# Side-chain swaps in a nanobody against uracil-DNA glycosylase

The target is uracil-DNA glycosylase from Campylobacter concisus, a repair enzyme that removes uracil from DNA.

Target sequence: MQINLNDVKIEPSWKEVLKDEFLSENFARIKENFLKAKSAGVVYPPSGLIFNAFNLTPFHDVKVVILGQDPYHGANQAMGLSFSVPSGVRVPPSLVNIYKEIYADLGIKEPNSGDLTKWAKQGVLLLNSTLSVSAGAANSHASFGWQGFTDAVIRKISENLQNVVFMLWGNPAKAKAPLIDASKHLILEAAHPSPLARGAFFGCRHFSKANIYLAKHGKTPIEWDLNTKI

The starting binder, a nanobody of 117 residues: EVQLVESGGGLVQPGRSLTLSCAASGSITLSTFMGWYRQAPGKQRELVAAIYGGSTAYADSVKGRFTISRDNAKNSIYLQMNSLRPEDTALYYCARIGLGTEFEIYWGQGTQVTVSS

The site spans helices and loops, mainly in two target stretches, Ala104 to Ile108 and Arg205 to Trp224. The nanobody meets it with its three binding loops, CDR1, CDR2 and CDR3. Numbering runs sequentially along each chain and follows no antibody scheme.

Every structure and every verdict on binding here is computed, not measured. Each mutant is made from the running best and compared with it.

## Leu99Pro

Would Leu99Pro disrupt binding to the target? Yes, predicted binding falls sharply. In CDR3, Leu99 lies against target Pro221 and Glu223, while proline keeps only Pro221. Binder Ile97 also leaves target Pro221, and binder Ser31 leaves target Ile108. Proline's rigid ring may unsettle the loop in this sequence context. The starting design remains the running best.

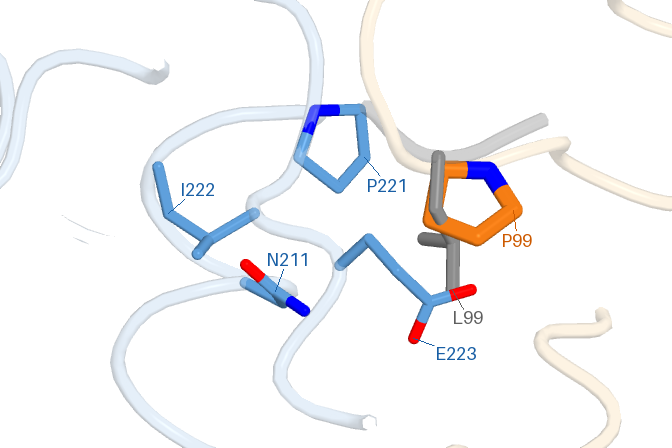
Leu99Pro beside target Pro221 and Glu223, with the old side chain gray, the new one orange and target residues blue. Each close-up shows one of several predicted models, with close polar atoms joined by dashes; a bond that most other predictions lack is treated as absent in the text.

## Leu30His, Tyr52Ser and Ser55Asp

Is binding lost with Leu30His, Tyr52Ser and Ser55Asp? Yes, it is predicted to decline steeply, and the swaps are dropped. Beforehand, CDR1's Leu30 touches target Leu106. CDR2's Tyr52 covers target Leu106, Ser208 and Ile212 and hydrogen-bonds to Asn211, while binder Ser55 hydrogen-bonds to target Ser208. The mutant cannot be placed reliably, so its contacts are unknown. Losing hydrophobic cover is a plausible cause, but no single swap can be blamed.

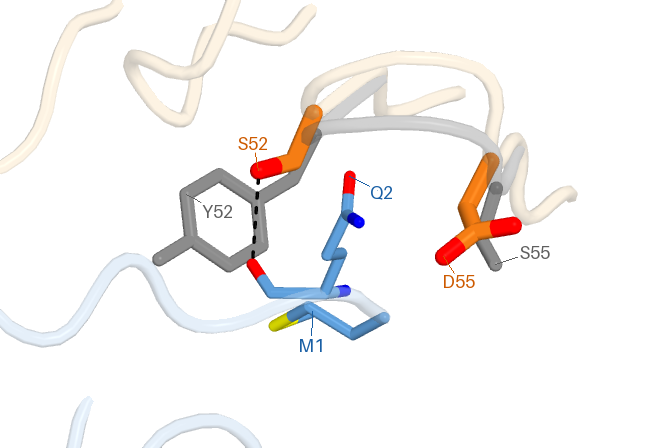
Tyr52Ser and Ser55Asp, with the old binder laid onto the new pose and target Met1 and Gln2 drawn.

## Ser31Val and Gly98Lys

Do Ser31Val and Gly98Lys disrupt the binder's association with the target? Yes, modelled association weakens, and neither is kept. CDR1's Ser31 makes a backbone-to-backbone hydrogen bond with target Leu106 and touches Ile108. Valine touches both but loses the bond, which may outweigh the added packing. In CDR3, position 98 only grazes the target as either glycine or lysine.

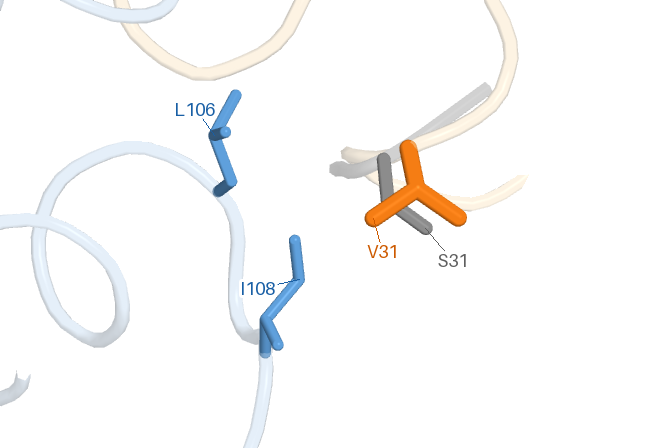
Ser31Val beside target Leu106 and Ile108.

## Phe103Leu

Would Phe103Leu disrupt binding? No, it slightly enhances predicted binding. In CDR3, Phe103 rests on target Thr220 and Pro221. Leucine instead meets target Gly218 and Thr220 and adds a backbone hydrogen bond to Thr220, perhaps because a smaller side chain lets the two loops settle together. This mutant becomes the running best.

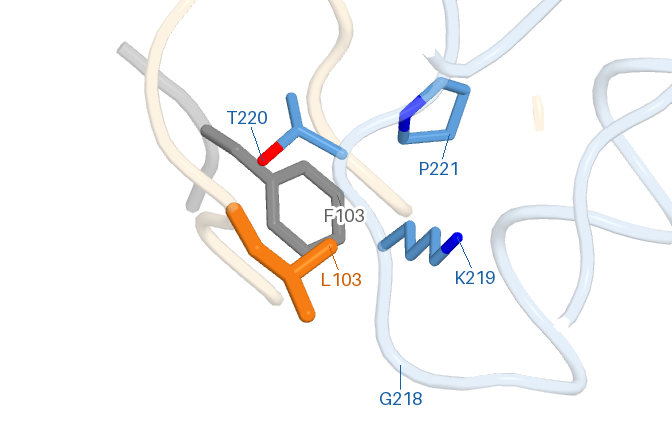
Phe103Leu beside target Gly218, Thr220 and Pro221.

## Leu99Tyr

Is binding lost with Leu99Tyr? Yes, computed binding declines, so Leu99 stays. Tyrosine keeps leucine's contacts with target Pro221 and Glu223 and adds Ile222. However, binder Gly100 loses its backbone hydrogen bond with target Pro221, and binder Lys63 comes near the like charge of target Lys216. The larger ring seems to gain surface at the expense of the surrounding fit.

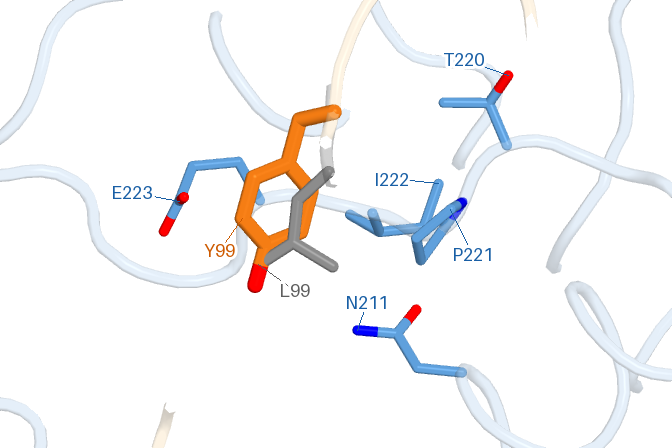
Leu99Tyr beside target Pro221, Ile222 and Glu223.

## Phe33Leu and Gly54Arg

Do Phe33Leu and Gly54Arg disrupt association? No, the pair is predicted to promote it, and both enter the running best. In CDR1, Leu33 keeps phenylalanine's contacts with target Asn211, Ala215 and Pro221 but gives up Ile212, which binder Ala50 now touches. In CDR2, Arg54 retains glycine's backbone hydrogen bonds to target Asp105 and Arg205, lies against both residues, and adds a hydrogen bond to the backbone of target Ala104. This mutant alone cannot divide the credit.

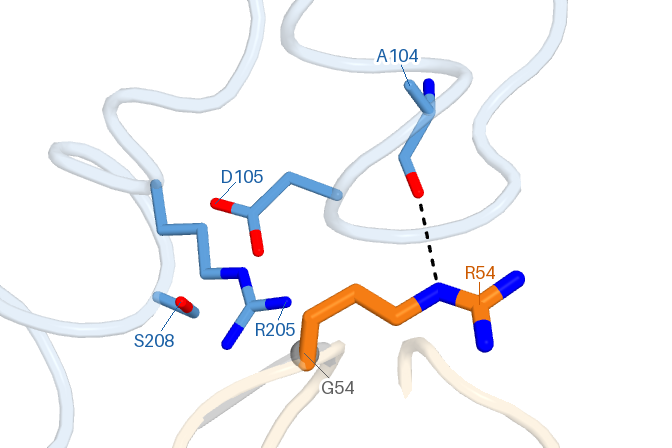
Gly54Arg beside target Ala104, Asp105 and Arg205.

## Leu103Tyr

Would Leu103Tyr disrupt binding? No, predicted binding looks undisturbed. Like leucine, tyrosine touches target Gly218 and Thr220 and makes the backbone hydrogen bond to Thr220. It also reaches target Lys219, but binder Ala50 and Ile97 lose touch with target Ile212 and Ala215, respectively. These changes may cancel out. The running best keeps Leu103.

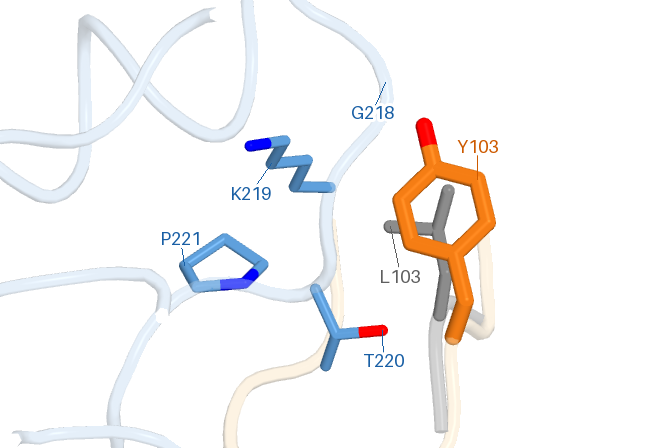
Leu103Tyr beside target Gly218, Lys219 and Thr220.

## Leu99Pro and Glu104Lys

Is binding lost with Leu99Pro and Glu104Lys? No, it is predicted to stay about level, and the running best is unchanged. This time proline keeps both of leucine's partners, target Pro221 and Glu223, which suggests that its earlier cost depends on the surrounding sequence. Binder position 104, also in CDR3, makes no lasting target contact with either charge.

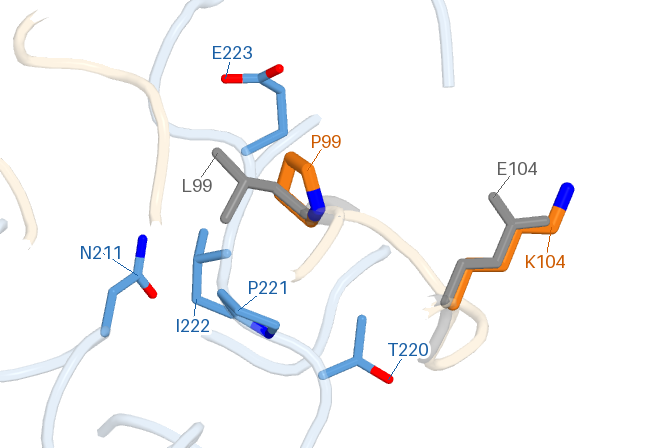
Leu99Pro and Glu104Lys, with target Thr220, Pro221 and Glu223.

## Ile97Tyr

Does Ile97Tyr disrupt association? Yes, computed association weakens, so Ile97 stays. Either side chain at this CDR3 position touches target Ala215 and Pro221. With tyrosine, though, binder Thr101 leaves target Ile230 and binder Leu103 leaves target Gly218. The bulky ring may displace the rest of the loop while finding no new partner.

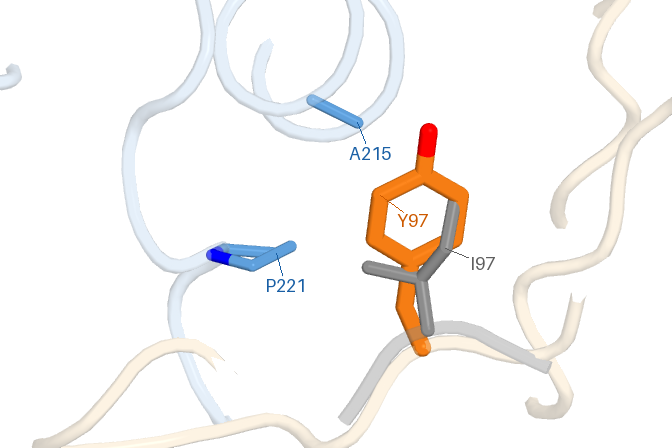
Ile97Tyr beside target Ala215 and Pro221.

## Gly53Leu and Thr56Phe

Would Gly53Leu and Thr56Phe disrupt binding? Yes, predicted binding suffers badly, and both CDR2 swaps are discarded. Leu53 presses on target Leu106, which glycine only brushes, while binder position 56 remains peripheral. CDR2 gains hydrogen bonds, but in CDR1, Leu30 loses its packing and Ser31 its backbone bond with target Leu106. The new leucine may crowd CDR1 off this shared partner, although its effect is not isolated.

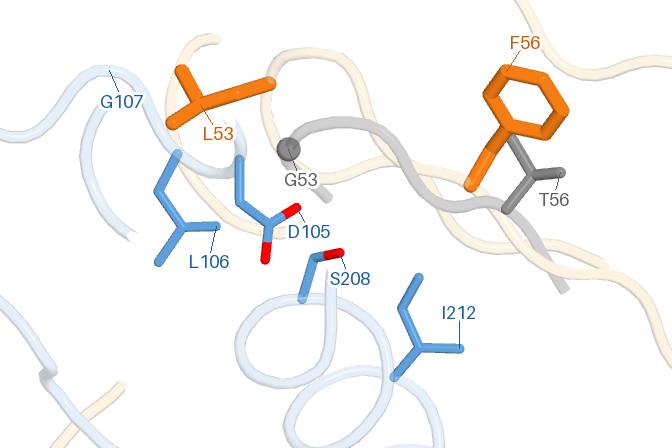
Gly53Leu and Thr56Phe, with target Asp105, Leu106 and Ile212.

## Leu33Phe

Is binding lost with Leu33Phe? Yes, modelled binding declines. Restoring the ring regains target Ile212, but binder Ala50 loses that contact, and binder Ile97 and Thr101 lose target Ala215 and Ile230, respectively. This reversal isolates position 33: with Arg54 present in the binder, leucine is favored, probably because it leaves its neighbors room. Leu33 stays.

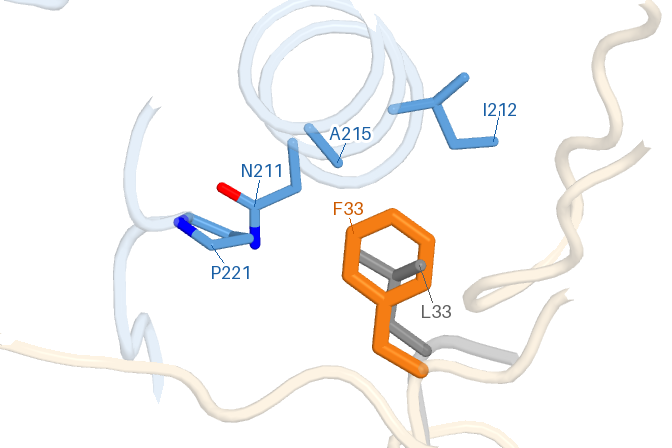
Leu33Phe beside target Asn211, Ile212, Ala215 and Pro221.

## Leu33Val, Ala50Phe and Ile97Ser

Do Leu33Val, Ala50Phe and Ile97Ser disrupt association? Yes, predicted association drops severely, and none is kept. The existing residues, one from each binding loop, together cover target Asn211, Ile212, Ala215 and Pro221. No dependable pose emerges for the mutant, so contacts cannot explain the result. Shrinking two side chains while enlarging a third might spoil the match to this largely nonpolar patch.

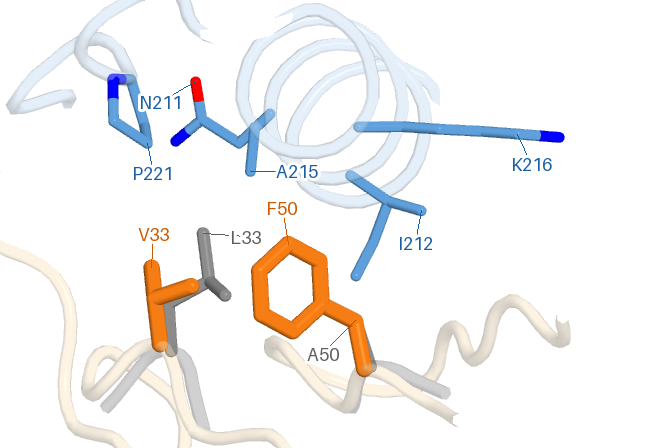
Leu33Val and Ala50Phe, with target Ile212, Ala215 and Pro221.

## Leu30Val, Gly98Tyr and Leu99Val

Would Leu30Val, Gly98Tyr and Leu99Val disrupt binding? Yes, binding is expected to weaken, and the running best stands. Binder Val30 only skims target Leu106, where leucine makes firm contact, and binder Ser31 loses its backbone bond there. In CDR3, Val99 keeps target Pro221 and Glu223, while position 98 still hardly reaches the surface. The losses point toward CDR1, without proving which swap is responsible.

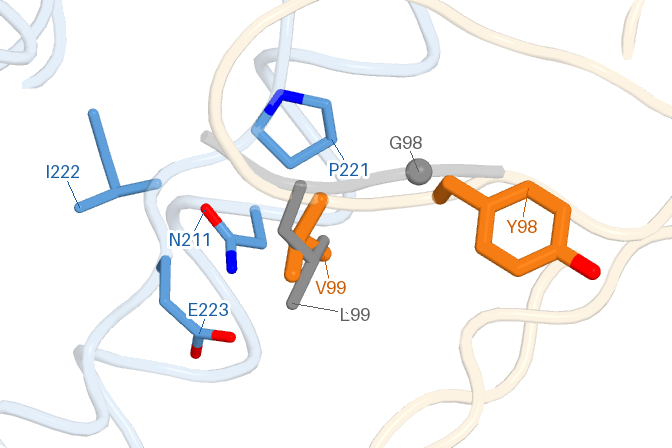
Leu99Val and Gly98Tyr, with target Pro221 and Glu223.

## Leu33Phe and Thr101Leu

Is binding lost with Leu33Phe and Thr101Leu? Yes, predicted binding declines, and neither is carried forward. In CDR3, Leu101 keeps threonine's contact with target Ile230 and adds Gln122. Binder Phe33 again takes target Ile212 as binder Ala50 loses it, and framework Leu47 leaves target Lys216. The resemblance to Leu33Phe alone suggests that the ring is again the burden.

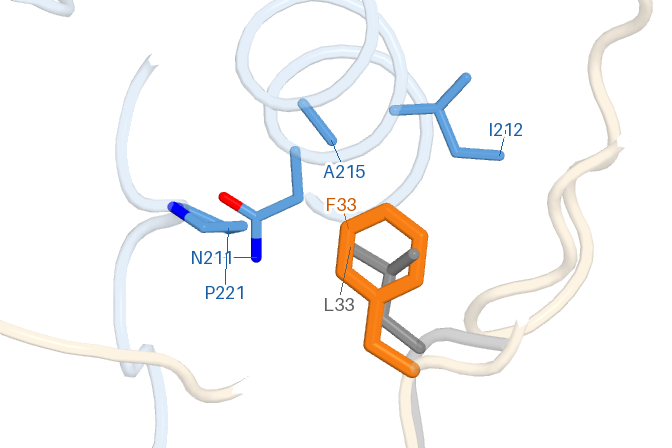
Leu33Phe with target Asn211, Ile212, Ala215 and Pro221.

## Ala57Gly, Leu99Pro and Leu103Gly

Do Ala57Gly, Leu99Pro and Leu103Gly disrupt association? No, computed association improves slightly, and all three join the running best. CDR2's position 57 grazes target Ile212 before and after, and binder Pro99 preserves the contacts with target Pro221 and Glu223. Binder Gly103 gives up leucine's packing on target Gly218 and Thr220, along with its hydrogen bond. The contacts do not explain the small gain.

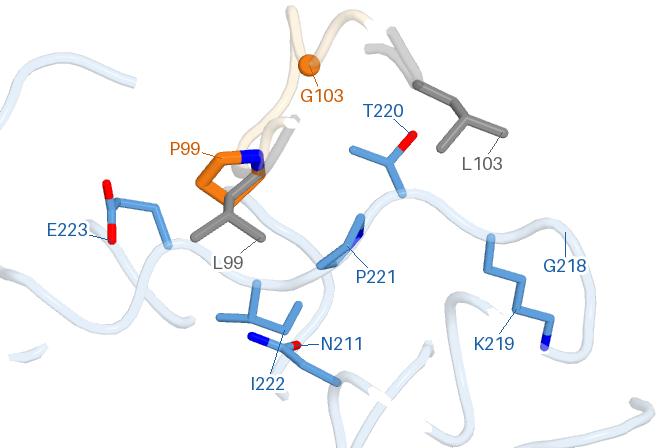
Leu99Pro and Leu103Gly, with target Gly218, Thr220, Pro221 and Glu223.

## The resulting design

The overall best carries Phe33Leu, Gly54Arg, Ala57Gly, Leu99Pro and Phe103Gly. It is predicted to bind far better than the start, with a confidently modelled interface.

Final sequence: EVQLVESGGGLVQPGRSLTLSCAASGSITLSTLMGWYRQAPGKQRELVAAIYGRSTGYADSVKGRFTISRDNAKNSIYLQMNSLRPEDTALYYCARIGPGTEGEIYWGQGTQVTVSS

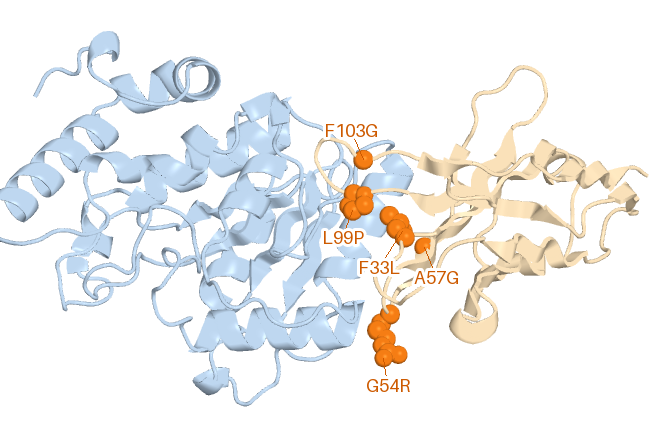
The whole final complex, with the target pale blue, the binder pale orange and side chains that differ from the start as orange spheres.

## What does this target want from a binder?

Around target Leu106, the predictions favor leucine's reach at binder position 30 and the backbone bond from Ser31. In CDR2, they favor an aromatic hydrogen-bonding Tyr52 facing target Asn211 and a small polar Ser55 facing target Ser208. The binder's long Arg54 adds contacts near target Asp105, though its separate benefit is unproven.

Across target Ile212, Ala215 and Pro221, they favor modest aliphatic side chains: binder Leu33, Leu47, Ala50 and Ile97. Binder Gly100 bonds to the backbone of target Pro221, and framework Asp60 forms a salt bridge with target Lys216. Binder position 103 tolerates varied sizes, while 99 accepts leucine or, in some contexts, proline.

The predictions discourage aromatic rings at binder positions 33, 97 and 99, combined bulk at 53 and 56, and extra packing that costs the backbone bonds of Ser31 or Gly100.